# Designing a minibinder for a ribonuclease P protein

The target was the protein component of ribonuclease P from Bacteroidales, part of the enzyme that trims precursor tRNAs. Its site combined an exposed strand, a neighbouring helix and a patch of basic side chains.

Target sequence: MENDMNIFADRNTFRKAEHLCLKRDLDTLFAEGKSFVCFPFRITYRFCERDGAPAKIVVIAQKKRFKRAYQRVELRRLMRESYRVNKHPLVSELINKNVGMHIAFVYVDQKIEPYAFFDKKMKLAITKLNAIVAEK

Starting binder, 74 residues: NLLERFYSKPHELPYEDKNGESFTFIYRPSPNGIYPKPIPYEEGKEPSEETIREGREELRDMIEDILEYAKENQ

Folding the sequences together gives this model.
């Protein structure tokens, strides 16, 4: 039953709908959010009322850490792709709890790791977030 | 009212490094200064000085980002 939503979402999911992009939402996230570090990610999150997608995320590759634009583009791609593949347990739990979540992922490693590393660490980060949702 | 809430209570930053070593900073931000105090380590399980230093730098960076964001959005 929980996988029905994931199957339905894959057919109708638009990456834009899951992007955290409204200024008021970003303001609230950074003002009130809780953070943890799960290397290579610093993650800031807050619960909210659902507004469409159960989870909305932003991925951040900071200019102070990576001076070249192509590096930041690649990092954002790696973070988005690893999130997209691994997000489903978190999304399912949010749906079951009828709650939304806004999340920022900041890349804090000094080098660009291979995708397999992103996949592994994103899976761990999602597991931690899912545990947080379960305790709500 | 962001900074008032931020300054009003202690916070935690659970930190897991690249090697899977983890510890939690407990910190109390204030207008005069924000410097973390790590929680006590488990006996026989102690993060390296480098890991603690890296974690402090990341905590400082996060706090600076929050303060800069609050300043930019007044």
């Amino acid at each position: 039953m929980e996988n029905d939503m994931n199957i339905f979402a894959d057919r109708n999911t638009f990456r834009k709908a899951e992007h955290l992009c409204l200024k008021r939402d970003l303001d609230t996230l950074f003002a009130e959010g809780k953070s943890f570090v799960c290397f290579p990610f610093r993650i800031t999150y807050r619960f909210c009322e659902r507004d469409g997608a159960p989870a909305k995320i932003v991925v951040i590759a900071q200019k102070k850490r990576f001076k070249r634009a192509y590096q930041r583009v690649e990092l954002r791609r790696l973070m988005r792709e690893s999130y997209r593949v691994n997000k489903h347990p978190l999304v399912s739990e949010l749906i079951n709890k009828n709650v939304g979540m806004h999340i920022a992922f900041v890349y804090v490693d000094q080098k660009i790791e291979p995708y397999a590393f992103f996949d592994k660490k994103m899976k761990l980060a999602i597991t931690k977030l899912n545990a947080i949702v379960a305790e709500k | 009212n962001l900074l008032e809430r931020f300054y009003s209570k202690p916070h935690e930053l659970p930190y897991e490094d690249k090697n899977g070593e983890s510890f939690t900073f407990i910190y109390r931000p204030s207008p005069n200064g924000i410097y973390p105090k790590p929680i006590p380590y488990e006996e026989g399980k102690e993060p390296s000085e480098e890991t603690i230093r890296e974690g402090r730098e990341e905590l400082r960076d996060m706090i600076e980002d929050i303060l800069e964001y609050a300043k930019e959005n007044q």

All structures and binding outcomes here were computed, and none came from an assay. Each mutant was built on the baseline, the best binder up to that point.

## 1. E12D + E16Q

On the binder's first strand, Glu12 grazed target Ser35. Binder Glu16 made backbone hydrogen bonds with target Val37 and Phe39 and a salt bridge with Lys128. E12D + E16Q was expected to weaken binding greatly. No reliable pose emerged. Glutamine lacks the charge to pair with lysine, a possible cause, though E12D may have contributed.

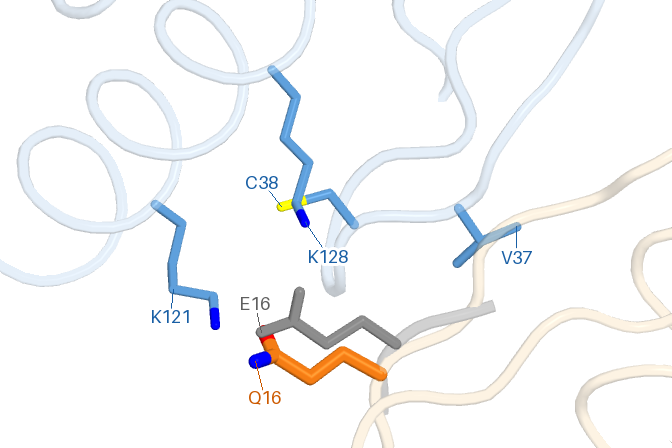
E16Q overlaid on the earlier pose near target Val37 and Lys128, with the old side chain gray, the new one orange and the target blue. Dashes in these pictures mark polar contacts in a single prediction; the text goes by what most predictions agree on, which may be fewer bonds.

## 2. E16P + D17E

Binder Glu16 paired with the target strand and Lys128, while Asp17 only brushed target Phe39. Much weaker binding was computed for E16P + D17E. The mutant could not be placed confidently. Proline has neither a charge nor a backbone NH, so it probably suited this paired strand poorly.

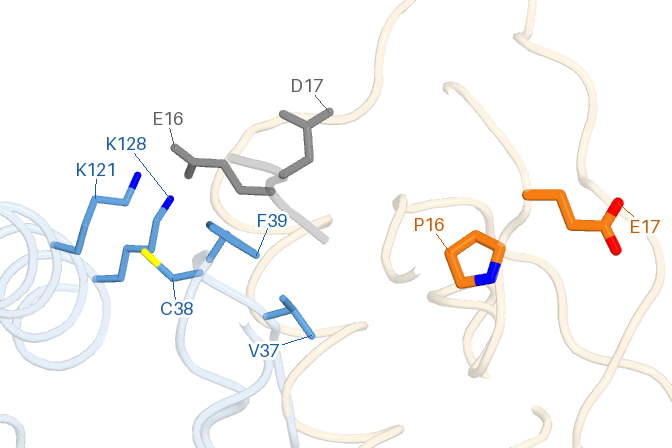
E16P + D17E overlaid on the earlier pose near target Val37, Phe39 and Lys128.

## 3. D17W + M62Y + Y69K

Binder Asp17 skimmed target Phe39. On the binder's second helix, Met62 lay against target Arg42, and Tyr69 rested on target Leu26, Asp27 and Phe30, hydrogen-bonding to Asp27. In the modelling, D17W + M62Y + Y69K appeared to compromise binding severely. No dependable pose remained. Losing the tyrosine ring may have mattered, as may the added bulk at 17 and 62.

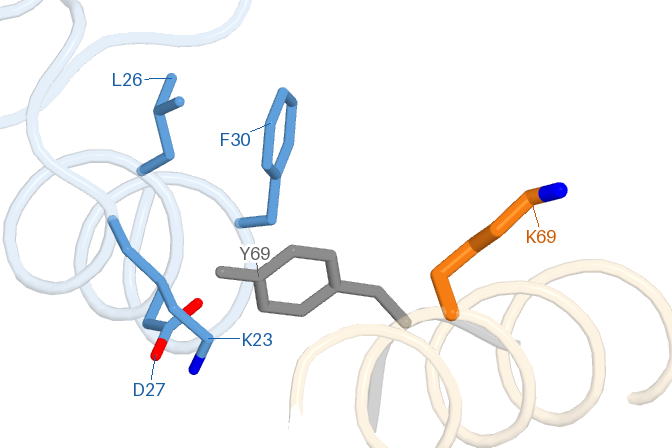
Y69K overlaid on the earlier pose near target Leu26, Asp27 and Phe30.

## 4. E12T + E16D

Binder Glu12 lay at the fringe by target Ser35, and Glu16 bridged to target Lys128. With E12T + E16D in place, predicted binding was weaker than the baseline's. Thr12 still grazed Ser35, and Asp16 kept the backbone bonds and salt bridge. The contacts did not explain the loss, though aspartate's shorter reach may have strained the pairing.

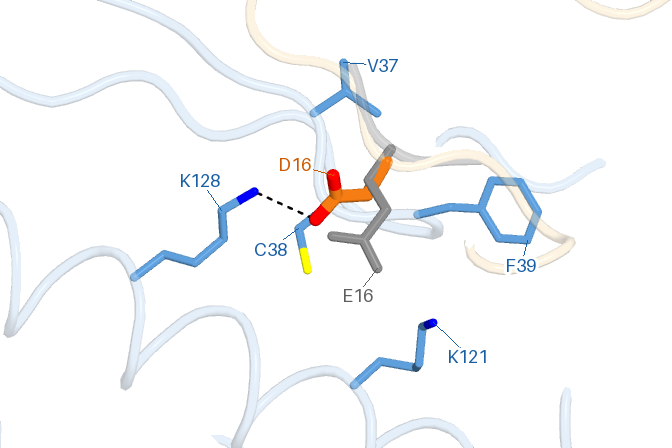
E16D beside target Val37, Phe39 and Lys128.

## 5. D61N

Asp61, on the binder's second helix, formed salt bridges with target Lys64 and Arg65. After D61N, the binder showed a predicted gain in affinity, and it became the baseline. Asn61 only brushed those residues and target Arg42. The salt bridges were evidently dispensable, but the contacts did not reveal why removing the charge helped.

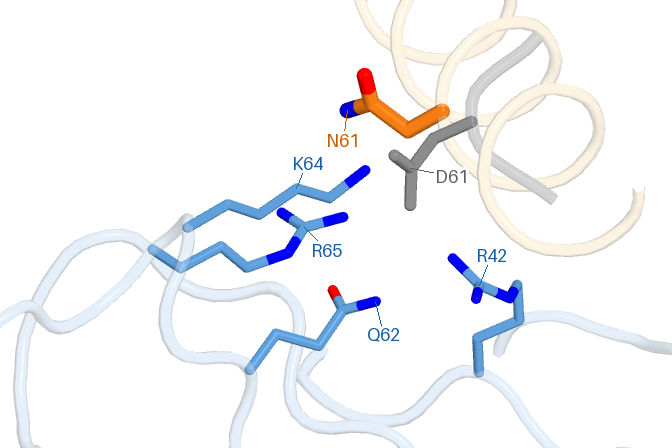
D61N beside target Arg42, Lys64 and Arg65.

## 6. E12D + P14L + E16A

Binder Pro14 sat against target Phe36 and made a backbone hydrogen bond with Val37. It lay between the peripheral Glu12 and Glu16, the partner of target Lys128. Carrying E12D + P14L + E16A, the binder was predicted to bind far worse. Its placement was uncertain. Alanine could not keep the salt bridge, and leucine may have disturbed a strand shaped by proline.

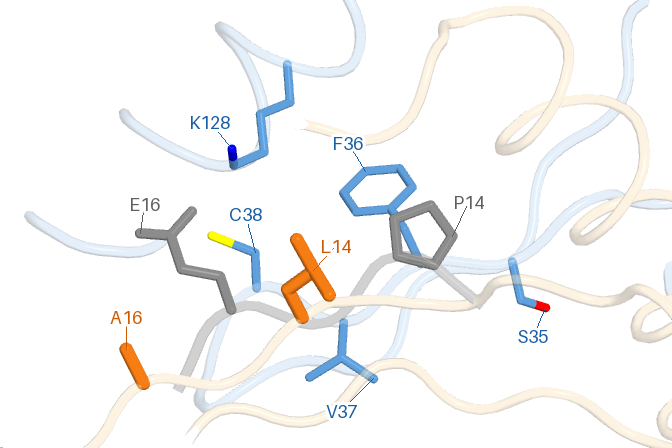
P14L + E16A overlaid on the earlier pose near target Phe36, Val37 and Lys128.

## 7. E12L + E16V + E58M

Binder Glu12 grazed target Ser35, and Glu16 held the target strand and Lys128. Glu58, on the second helix, bridged to target Arg42 and Arg65 and leaned on Val108. E12L + E16V + E58M was expected to weaken binding sharply.

Leu12 had no lasting contact, Val16 lost the backbone bonds and salt bridge, and Met58 lay on target Val37, which binder Leu13 left. New contacts from the binder's first helix did not compensate. Hydrophobic side chains probably made poor substitutes for acids facing basic residues.

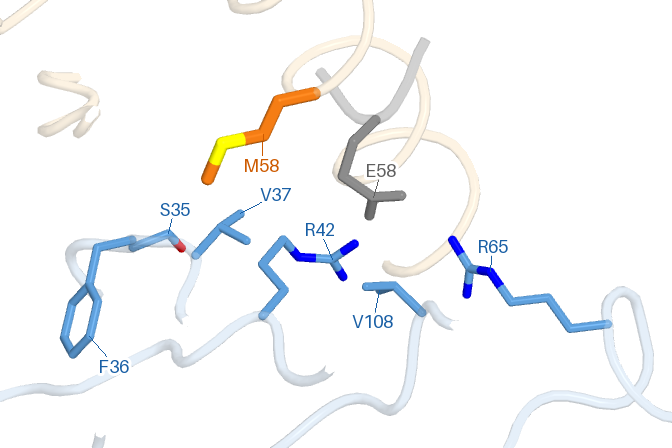
E58M among target Val37, Arg42, Arg65 and Val108.

## 8. L3E + D65E

Leu3, on the binder's first helix, had no stable target contact. Binder Asp65 bridged to target Arg42 and Lys64 and hydrogen-bonded to Gln62. Weaker binding was computed for L3E + D65E. Glu3 stayed clear of the target, while Glu65 kept Arg42 and Gln62 but lost Lys64. The longer acid may have fitted less well, although L3E could have affected the binder's fold.

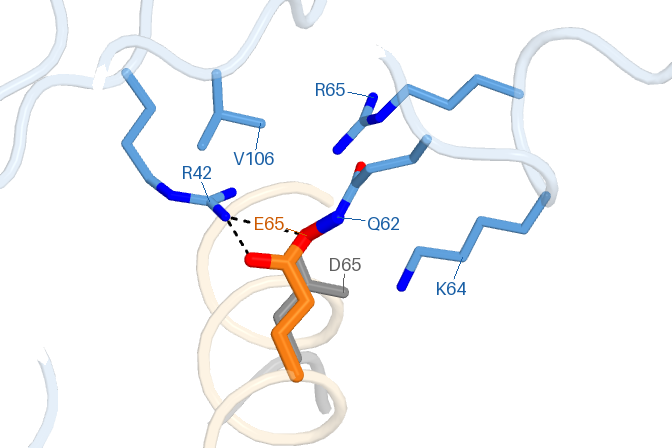
D65E beside target Arg42, Gln62 and Lys64.

## 9. L2F + E58Y

Binder Leu2 touched target Ala31, and Glu58 paired with target Arg42 and Arg65. By prediction, L2F + E58Y appeared to compromise binding badly.

The pose shifted. Phe2 spread over target Asp27, Phe30 and Ala31, and Tyr58 lay on Val37 and Val108 without salt bridges. The binder's first helix gained contacts, but Leu13, Pro14 and Tyr15 lost theirs with target Val37. The larger rings may have levered the strands apart.

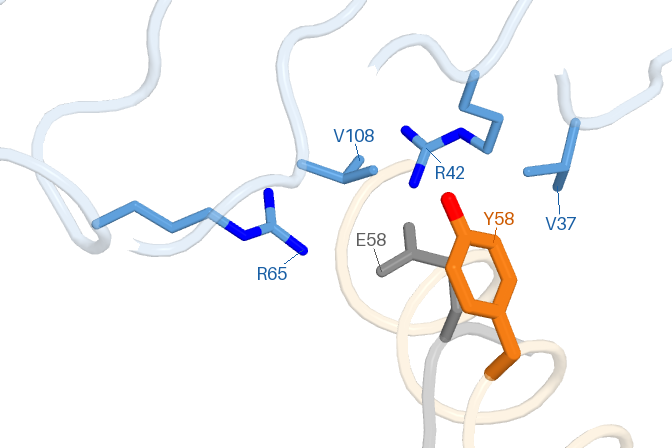
E58Y among target Val37, Arg42, Arg65 and Val108.

## 10. Y15F + N73E

Binder Tyr15 rested on target Val37, and Asn73, near the binder's end, lightly touched target Lys23 and Asp27. With Y15F + N73E in place, modelled binding fell below the baseline's. Phe15 made no persistent contact, and Glu73 merely grazed Lys23. The hydroxyl may have helped seat the ring, but neither mutation was tested alone.

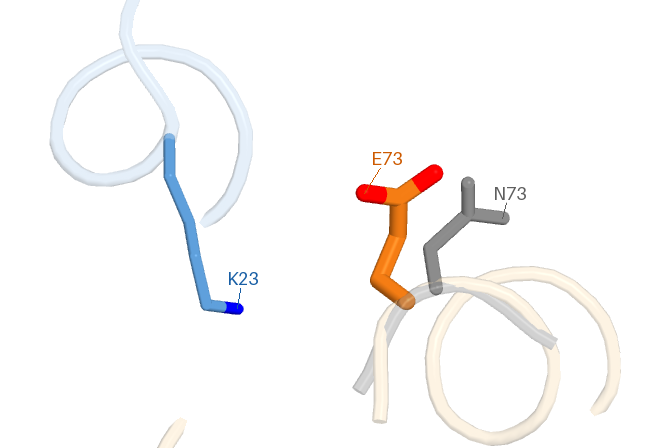
N73E near target Lys23, with the old binder overlaid on the new pose.

## 11. L2M + D17S

Binder Leu2 lay against target Ala31, while Asp17 skimmed target Phe39 and Lys121. After L2M + D17S, the binder showed a computed gain in affinity, and both mutations entered the baseline. Met2 and Ser17 touched the same residues as their predecessors, leaving the gain unexplained.

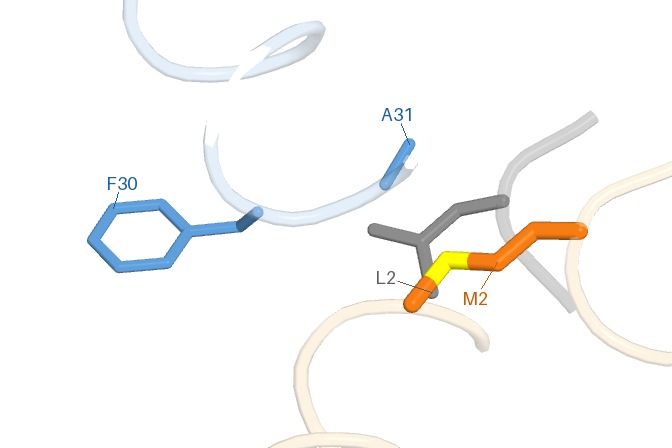
L2M beside target Phe30 and Ala31.

## 12. Y15D

Binder Tyr15 covered Val37 on the target strand. Carrying Y15D, the binder was predicted to bind far worse than the baseline. No credible pose was found. A small, charged side chain probably could not replace the ring against valine, and aspartate also tends to destabilize strands.

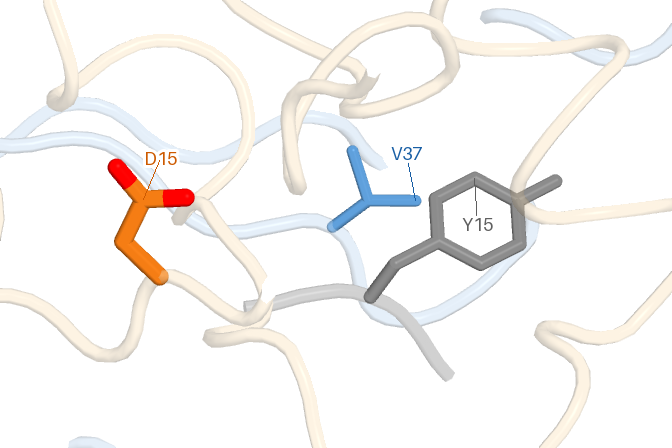
Y15D overlaid on the earlier pose near target Val37.

## 13. E16I + D65T

Binder Glu16 engaged the target strand and Lys128, and Asp65 engaged target Arg42, Lys64 and Gln62. E16I + D65T was expected to weaken binding greatly.

Ile16 only grazed Val37, and Thr65 kept just the hydrogen bond to Gln62. Binder Lys18 also lost a salt bridge with target Glu113. New bridges from binder Arg5 and Glu64 to target Glu32 and Lys64, respectively, apparently could not replace the lost strand pairing and charge pairs.

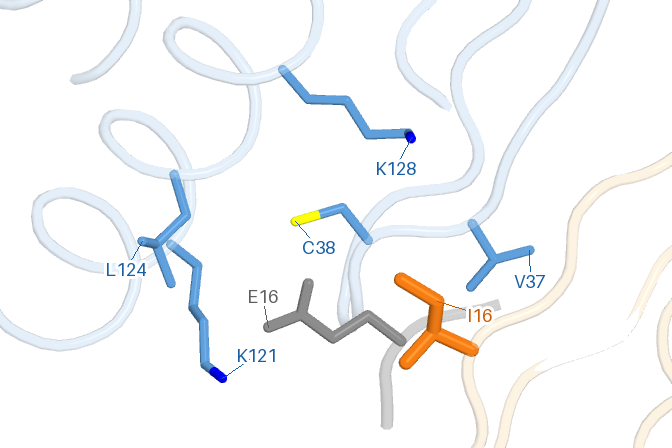
E16I beside target Val37 and Lys128.

## 14. P14L + E58L + D65K

Binder Pro14 met target Phe36 and Val37, while Glu58 and Asp65 flanked target Arg42. Much weaker binding was computed for P14L + E58L + D65K. The complex had no trustworthy pose. Removing both acids and adding lysine probably turned attraction to the basic patch into repulsion, though P14L could have shared the blame.

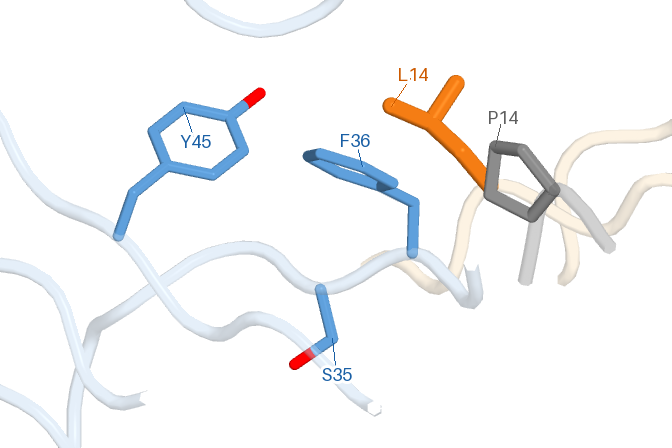
P14L near target Ser35, Phe36 and Tyr45.

## 15. S8A + H11R + P36A

Ser8, His11 and Pro36 lay on the binder's first helix, first strand and third strand, respectively, and none touched the target consistently. In the modelling, S8A + H11R + P36A appeared to boost binding, and all were kept in the baseline.

Arg11 hydrogen-bonded to the backbone of target Ala31 and Gly33, while both alanines stayed off the interface. Binder Met2 gained target Phe30, and Arg5 settled on target Ala31 and Glu32, though Asn73 lost a hydrogen bond to target Lys23. Arginine's long reach to the carbonyls at the target helix's end was a plausible cause, but the alanines may have helped the fold.

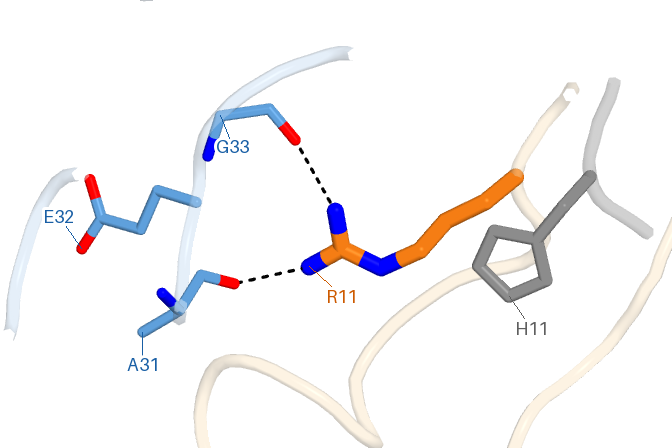
H11R beside target Ala31, Glu32 and Gly33.

## 16. M2L

Binder Met2 lay against target Phe30 and Ala31. With M2L in place, predicted binding was about the same, and the baseline kept methionine. Leu2 retained Ala31 and traded Phe30 for Asp27, suggesting that either side chain suited this spot.

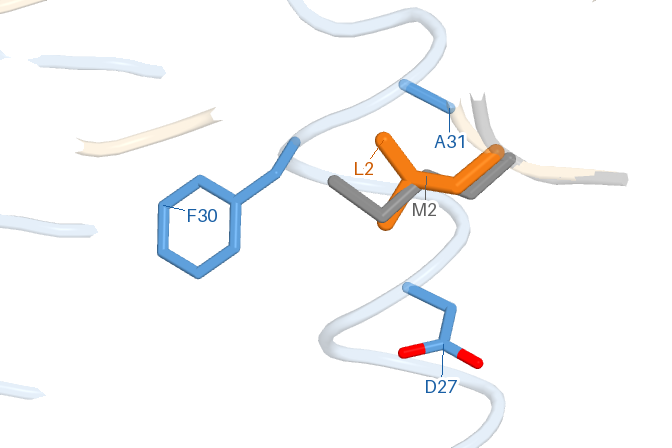
M2L beside target Asp27, Phe30 and Ala31.

## The final design

Mutant 15 was the best overall, carrying L2M + S8A + H11R + D17S + P36A + D61N. It was predicted to bind far better than the starting binder, with a confidently modelled interface.

Final sequence: NMLERFYAKPRELPYESKNGESFTFIYRPSPNGIYAKPIPYEEGKEPSEETIREGREELRNMIEDILEYAKENQ

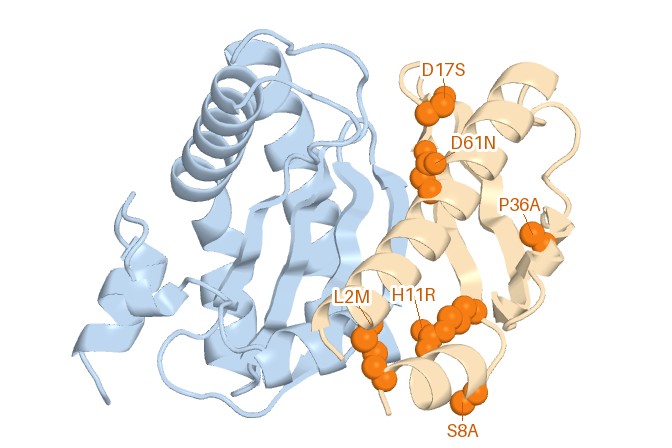
The final complex, with the target pale blue, the binder pale orange and side chains that differ from the start as orange spheres.

## What the target wants

The predictions favored a binder strand paired with target Val37 and Phe39, with Leu13, Pro14 and Tyr15 supplying packing and Glu16 reaching target Lys128. Every mutant that replaced Glu16 fared worse, least so with aspartate, although each carried other mutations. Aspartate at 15 was highly unfavorable on its own.

Against the target's basic patch, they favored binder Glu58 and Asp65, but neutral asparagine at 61. Along the target helix, the favored binder had Tyr69 on Leu26 and Phe30, methionine or leucine at 2, and Arg11 reaching the target backbone.

The predictions argued against proline or hydrophobic residues at 16, nonpolar or aromatic residues at 58, lysine at 65 or 69, and extra helix contacts gained at the cost of strand pairing. These warnings came from combined mutations, so individual blame remained uncertain.